# Shaping a minibinder for a VOC family protein

A tryptophan, the largest of the amino acids, stands out among the loops and strands of this site on a VOC family protein from Actinomycetes.

Target sequence, possibly one domain of the protein: MRVERVVPDLTVTDLEGAVAAHRDVLGWSVLMDHGWIVTLGDGEGHQLSLLTADASAPVNPAVSVFVDDVEEALRRATAAGLEIVHP

Starting minibinder, 67 residues: SSATYTWTPVRDADGKVVAFELKNDETGSTINAPIHDPEVDYEDEEPKDVLLVKTSDGRLIEFVRVR

Backbone model:
């Protein structure tokens, strides 16, 4: 299993305001906008996701880990005794 | 091993992976692990599989398959 990137996920109460503030401070671009989640990045592999705090967000993780082998991630999480969550 | 899972992609009519079905190899019970953001797959990225795991301190980690 190779980790390709790790992206912090921040749940915020004012998504539009948070996006604008982080763009202004960091100078990053919007890489993805799905309404309830916006991902910002600098084109150098540094990314941040901002998510709504309300029911429009189906889930609010703390971190997203991008991997080439999700089966191995499942095996390792299960072996470590972690809970597999199913909404 | 007796604690392993067999998993199978669930596809929609266009062939896009929208979930995984996870079967516990010991008990035969099945779990459906849906992909939380199906729209992530629409630009330059391949279909994504998502796994949600809760840490012992209660935080959620999302594992996302790329390519």
């Amino acid at each position: 299993m190779r980790v390709e990137r790790v992206v912090p996920d921040l749940t915020v109460t004012d998504l539009e305001g948070a996006v604008a503030a982080h763009r202004d401070v960091l100078g990053w671009s919007v890489l993805m906008d799905h309404g309830w989640i916006v991902t910002l990045g600098d084109g150098e592999g540094h990314q941040l996701s901002l998510l709504t705090a309300d029911a429009s967000a189906p889930v609010n993780p703390a971190v997203s880990v991008f991997v080439d082998d999700v089966e191995e991630a499942l095996r390792r999480a299960t072996a470590a005794g972690l809970e597999i969550v199913h909404p | 091993s007796s604690a392993t899972y067999t998993w199978t992609p669930v596809r929609d009519a266009d062939g896009k992976v929208v979930a995984f079905e996870l079967k516990n190899d010991e008990t035969g019970s099945t779990i459906n692990a849906p992909i939380h953001d199906p729209e992530v797959d629409y630009e330059d990225e391949e279909p994504k599989d998502v796994l949600l795991v809760k840490t012992s301190d209660g935080r959620l980690i999302e594992f996302v398959r790329v390519r």

Every structure and outcome here is computed rather than measured. Each design is made from the incumbent, the best design so far. Replacements are always in the binder, and target residues are marked as such.

## Design 1

Problem: Loop residue H36 touches target P87, while V40 and K48, also in loops, have no steady partner. In strand 5, E62 hydrogen-bonds to target S64 near the like-charged target D9. What do H36D, V40E, K48D and E62S do?

Solution: Computed binding is about level, so the incumbent stays. No reliable pose emerges to explain why.

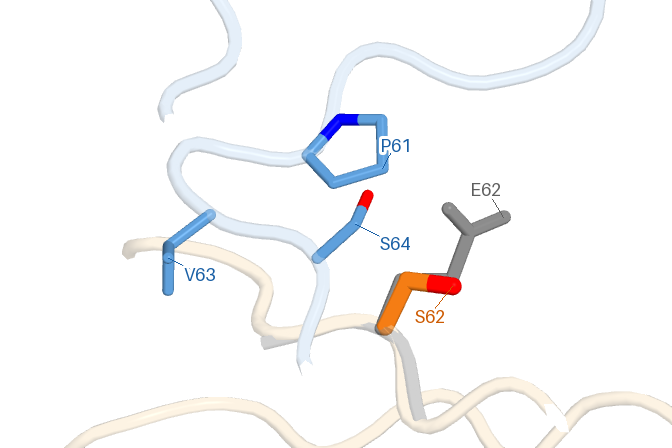
E62S beside target P61, V63 and S64, with the old side chain gray, the new one orange and target residues blue. The close-ups each come from a single predicted structure, whose polar contacts are dashed; some don't hold up in repeat predictions, and the text doesn't count them.

## Design 2

Problem: L22 in strand 2 has no steady contact, and V53 in strand 4 rests on target A77 and L82. How do L22Y and V53R fare?

Solution: The design scores below the incumbent. Its placement is uncertain, but charged arginine may suit that nonpolar patch poorly.

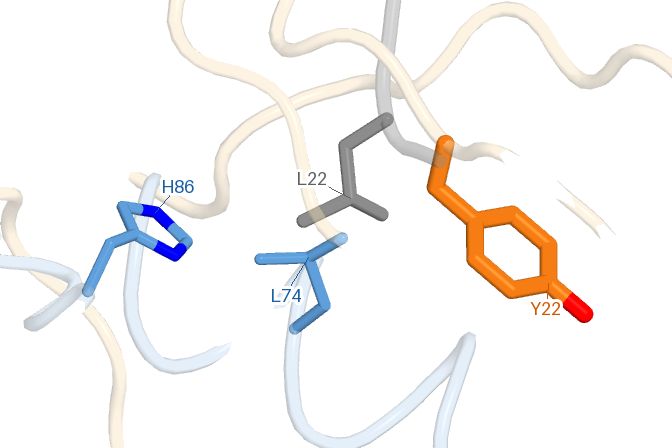
L22Y laid onto the earlier pose, with target L74 and H86.

## Design 3

Problem: W7 in strand 1 touches target E71, H36 meets target P87, its loop neighbor D37 is free, and I61 in strand 5 meets target V63. What follows from W7F, H36T, D37I and I61M?

Solution: Predicted binding holds steady, and nothing is kept. F7 reaches target L74 and R75, M61 retains its partner and T36 loses contact, so gains may offset losses.

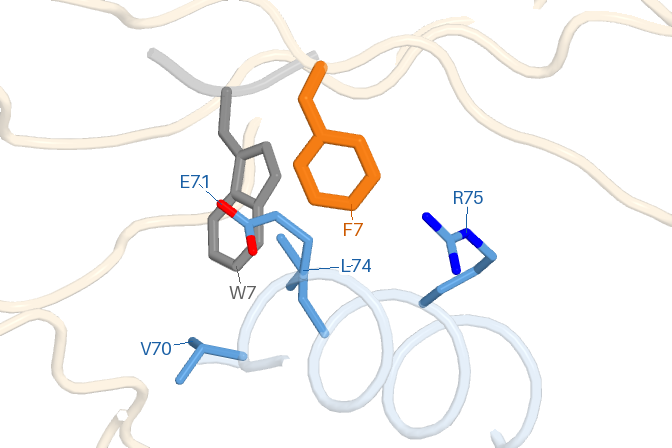
W7F with target E71, L74 and R75.

## Design 4

Problem: L51 in strand 4 nestles among target V70, A73, L74 and I84. R65 in strand 5 also touches target V70. What do L51Y and R65V do?

Solution: Computed binding goes down. The pose is unresolved, though tyrosine may be too bulky or polar for this largely helical, nonpolar surface.

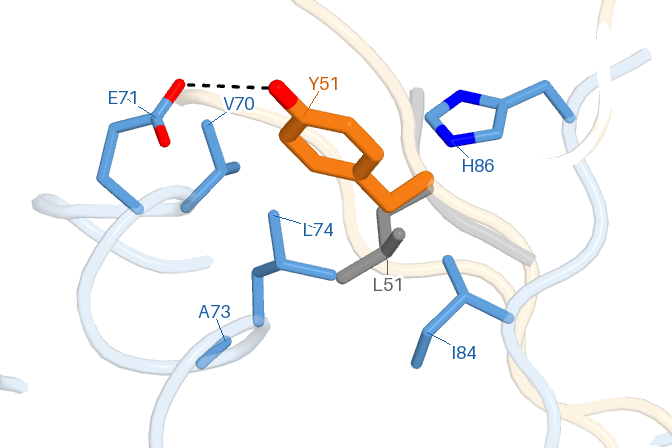
L51Y with target V70, A73, L74 and I84.

## Design 5

Problem: P34 in strand 3 makes no lasting contact. Does P34F matter?

Solution: It scores alongside the incumbent and is set aside. Without a dependable pose, the ring cannot be assigned a partner.

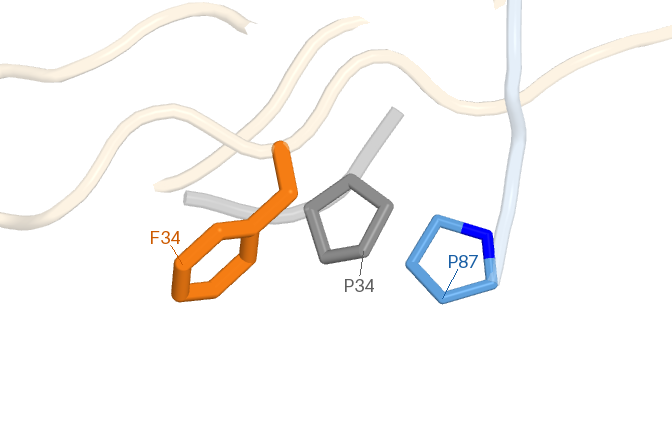
P34F laid onto the earlier pose, with target P87.

## Design 6

Problem: Loop residue E39 hydrogen-bonds to target H34, and E62 lies near target D9. How do E39D and E62Q compare?

Solution: Computed binding barely moves, and the incumbent stands. The geometry is uncertain, but as in design 1, removing the charge at position 62 seems insufficient.

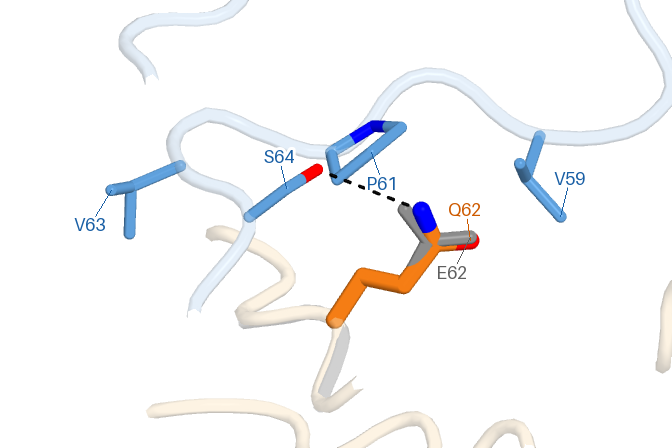
E62Q with target P61, V63 and S64.

## Design 7

Problem: L22 is unengaged, while loop residue V66 lies against target E4 and F66. What comes of L22Y and V66E?

Solution: The design scores about the same, with no trustworthy pose, and is dropped. Tolerance of L22Y here points toward V53R as the trouble in design 2.

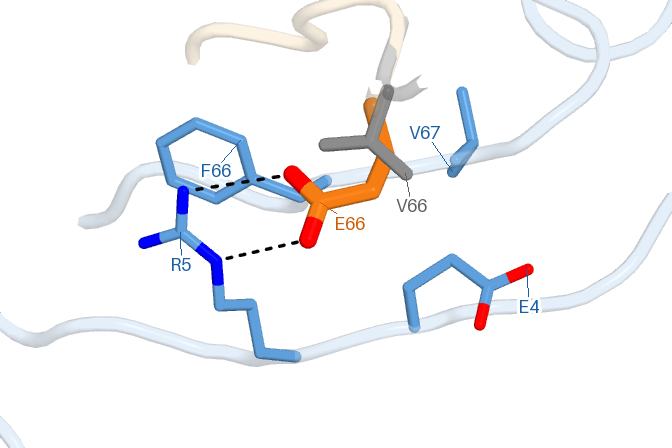
V66E with target E4, R5 and F66.

## Design 8

Problem: Loop residue D37 has no regular partner. What does D37W do?

Solution: Predicted binding is essentially unchanged, so D37 stays. Tryptophan finds no partner either, which probably makes its extra surface irrelevant.

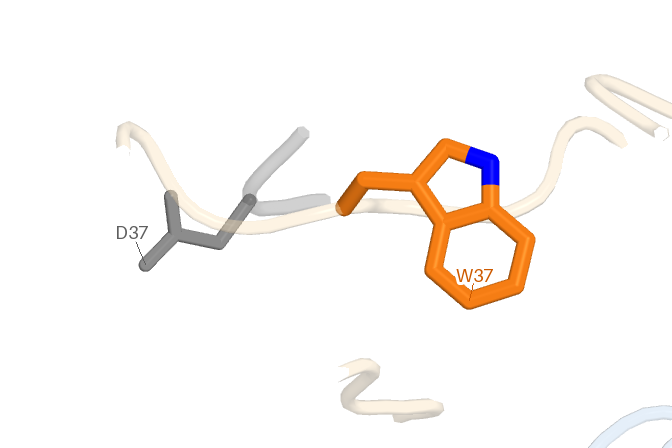
D37W with the old binder laid onto the new pose and no target residue close enough to draw.

## Design 9

Problem: E39 both touches and hydrogen-bonds to target H34. What happens with the shorter, neutral side chain of E39N?

Solution: It roughly ties with the incumbent, which remains. N39 loses the contact, suggesting that it contributes little.

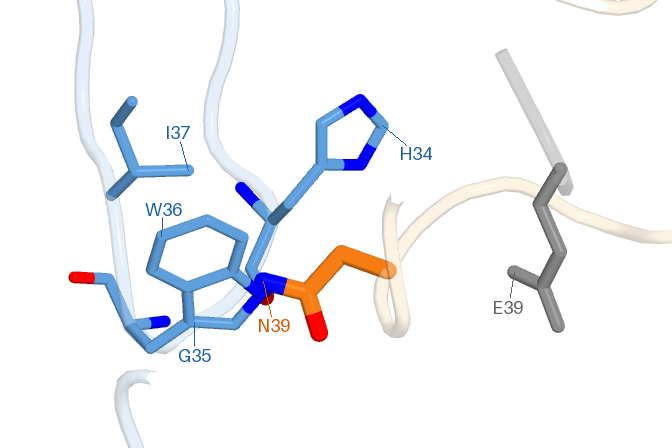
E39N with target H34 and W36, the old binder laid onto the new pose.

## Design 10

Problem: E39D shortens the same partner of target H34 but preserves its charge. How does it score?

Solution: Computed binding again stays level, and E39 is retained. D39 also loses contact, so this hydrogen bond appears dispensable with or without the charge.

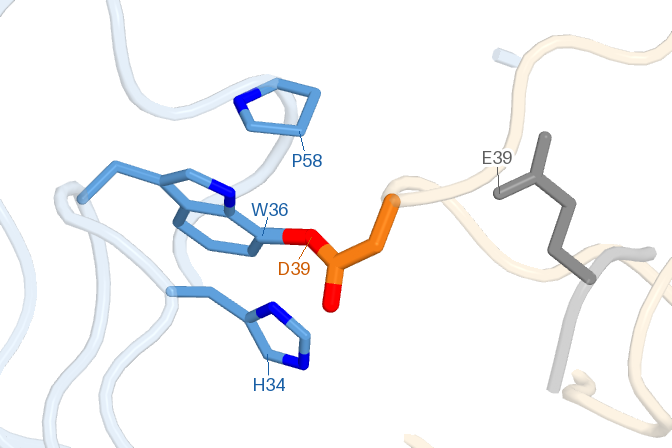
E39D with target H34, W36 and P58, the old binder laid onto the new pose.

## Design 11

Problem: W7 leans on target E71, and H36 on target P87. What do W7R and H36M do?

Solution: Computed binding goes up, making this the incumbent. The binder shifts, bringing R7 to target H86 and M36 to target F66. Y5 now meets target V85, V18 meets target H34, and T30 hydrogen-bonds to the backbone of target S56. Methionine suits an aromatic neighbor, but the gain may reflect the whole rearrangement, and neither replacement is isolated.

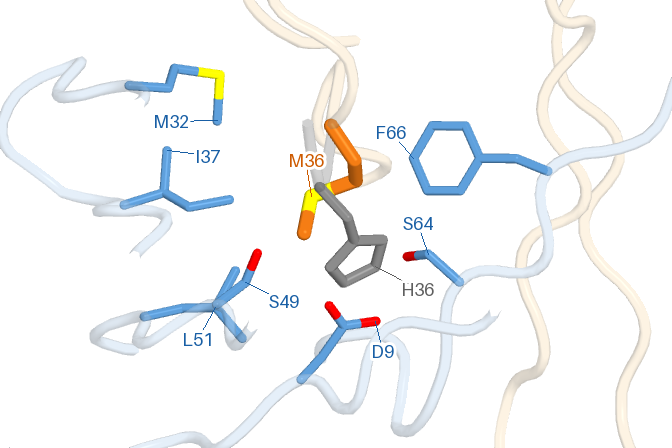
H36M with target M32, I37 and F66, the old binder laid onto the new pose.

## Design 12

Problem: L22 now touches target H86, N32 in strand 3 meets target W36, and loop residue P47 grazes target P87. V64 in strand 5 pairs with the target backbone and lies against target F66. How do L22K, N32E, P47I and V64E fare?

Solution: The design is predicted to bind more weakly. No pose is secure, but placing charges against aromatic rings may sacrifice useful packing.

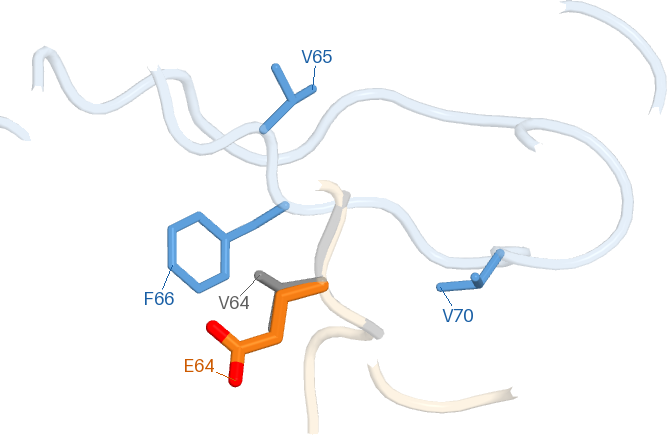
V64E with target V65, F66 and V70.

## Design 13

Problem: The binder's S56 sits in a loop without steady contact. What does S56K do?

Solution: It scores above the incumbent and takes its place. K56 only brushes target A80 and G81, while F63 gains target V67 and T30 loses its bond to target S56. These small changes do not clearly explain the result.

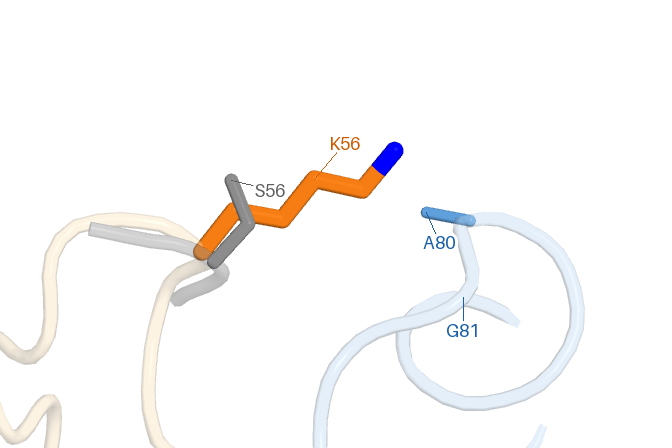
S56K with target A80 and G81.

## Design 14

Problem: R7 now lacks a steady partner. Along strand 5, L60 touches target P61, E62 target P61 and S64, and F63 target V65, V67 and A73. What follows from R7E, L60F, E62F and F63L?

Solution: Computed binding drops sharply, and no reliable pose is found. The new rings may crowd target P61 while the smaller L63 leaves a gap, but the causes cannot be separated.

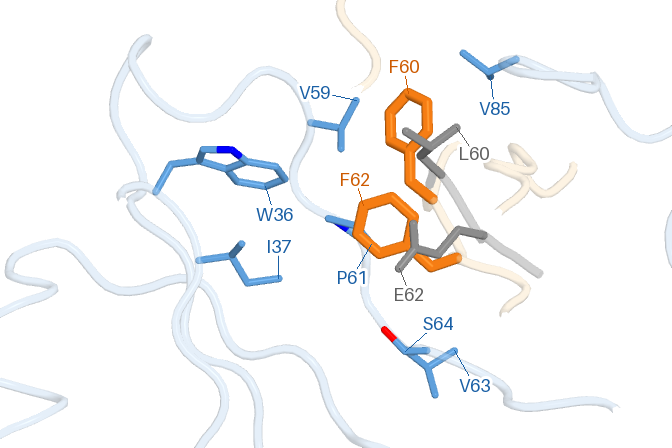
E62F and L60F with target V59, P61, V63 and S64.

## Design 15

Problem: E21 in strand 2 is free, and I61 skims target V63 and V65. Backbone hydrogen bonds join L52 in strand 4 to target V85 and H86, and E62 to target V63 and V65. What do E21D, L52V, I61Y and E62P do?

Solution: The design scores below the incumbent. Y61 rests on target V63, but V52 loses target H86, and P62 loses the backbone bond to target V63. Proline has no amide hydrogen to donate, so poorer strand pairing is a likely contributor.

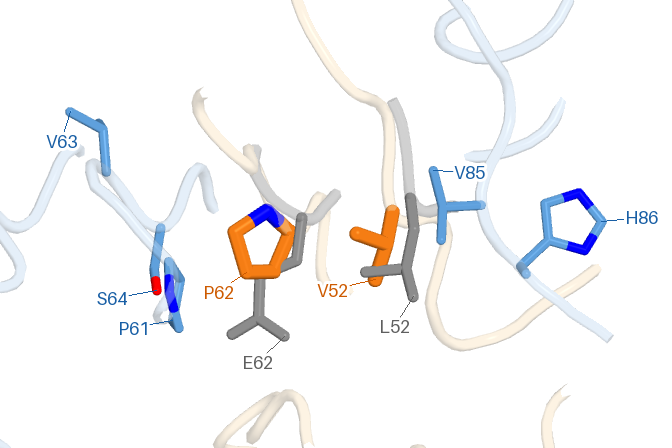
E62P and L52V with target P61, V63, V85 and H86.

## Design 16

Problem: T30 in strand 3 grazes target A57, P58 and V59, and E39 now forms a salt bridge with target R5. I61 skims target V63 and V65, and V66 touches target F66. How do T30S, E39D, I61T and V66L fare?

Solution: Computed binding goes down. L66 adds packing against target E4 and V67, but the salt bridge disappears and F63 loses target V67. E39D, harmless earlier, may carry a cost in the shifted pose.

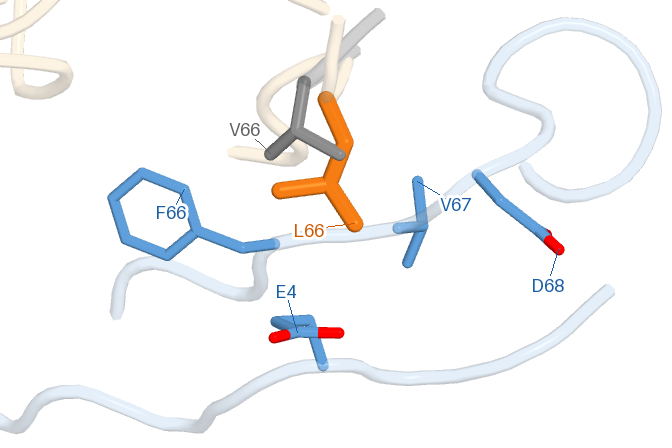
V66L with target E4, F66 and V67.

## Design 17

Problem: In strand 3, T30 grazes the loop around target P58, I31 touches target V59, and N32 meets target W36 and hydrogen-bonds to target N60. E62 remains near target D9. What comes of T30V, I31Y, N32M and E62L?

Solution: The design is predicted to bind far more tightly and becomes the incumbent. V30 settles against target P58, Y31 spans target V59 and V85, and M32 spans target W36 and P58. L62 preserves strand pairing without the like charge. Broader nonpolar packing and reduced repulsion plausibly combine, though no single replacement can be credited.

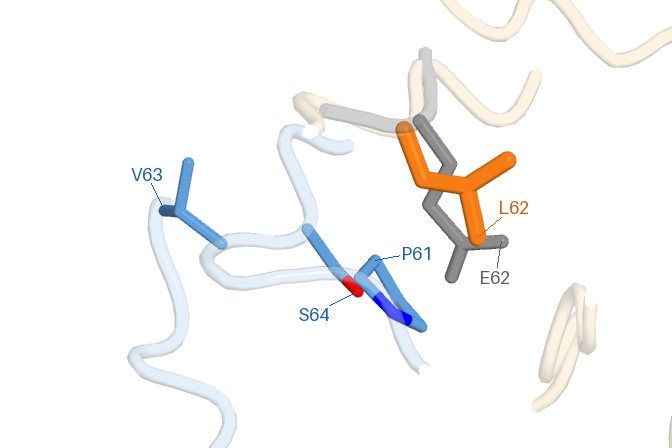
E62L with target P61, V63 and S64.

## Design 18

Problem: V10 in strand 1 touches target W36, Y31 spans target V59 and V85, and loop residue P38 is free. L51 meets target A73, L74 and P87. What do V10F, Y31I, P38S and L51T do?

Solution: The design scores far below the incumbent. F10 merely brushes target W36, and I31 only grazes target V59. T51 trades leucine's contacts for target V70 and a hydrogen bond to the backbone of target H86. Thinner packing at several places probably accounts for the fall.

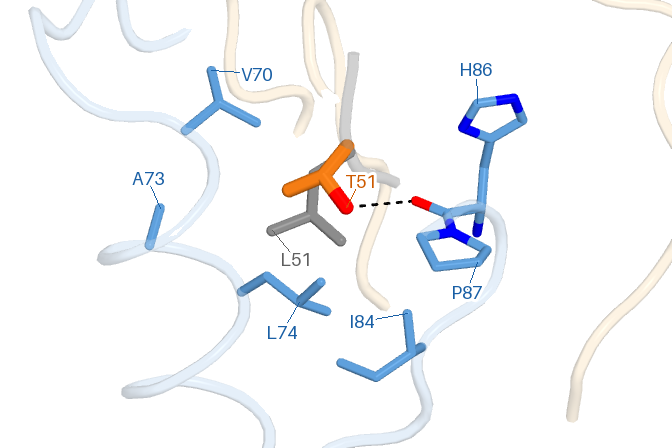
L51T with target V70, A73, L74, H86 and P87.

## What this target wants

Design 17 is the best overall and scores far above the start, with a confidently predicted interface. It carries W7R, T30V, I31Y, N32M, H36M, S56K and E62L.

Final sequence: SSATYTRTPVRDADGKVVAFELKNDETGSVYMAPIMDPEVDYEDEEPKDVLLVKTKDGRLILFVRVR

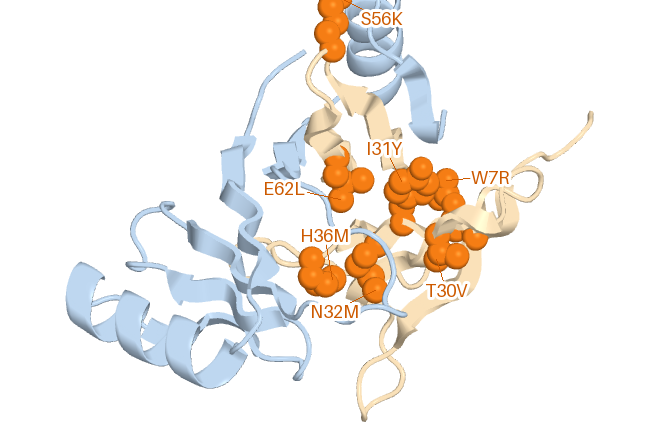
The final complex, with the target pale blue, the binder pale orange and side chains that differ from the start as orange spheres.

The predictions favor a binder that pairs its strands with the target's backbone. Binder positions 60, 62, 64 and 66 run along target A62 to V67, positions 52 and 54 pair with target E83, V85 and H86, and positions 30 and 32 hold target V59.

On that frame, they favor mostly nonpolar side chains of fitting size. The binder's V30, Y31 and M32 together cover target W36, P58, V59 and V85. Leucines at 60 and 62 lie against target P61, valines at 64 and 66 meet target F66, and L51 and F63 face the target's helix. R7 with M36, and K56, are also favored, for less clear reasons.

The predictions argue against proline in the paired strand, added rings at 60 and 62, charge at 53 or 64, and tyrosine or threonine at 51. Each of these warnings is an inference from designs with several replacements.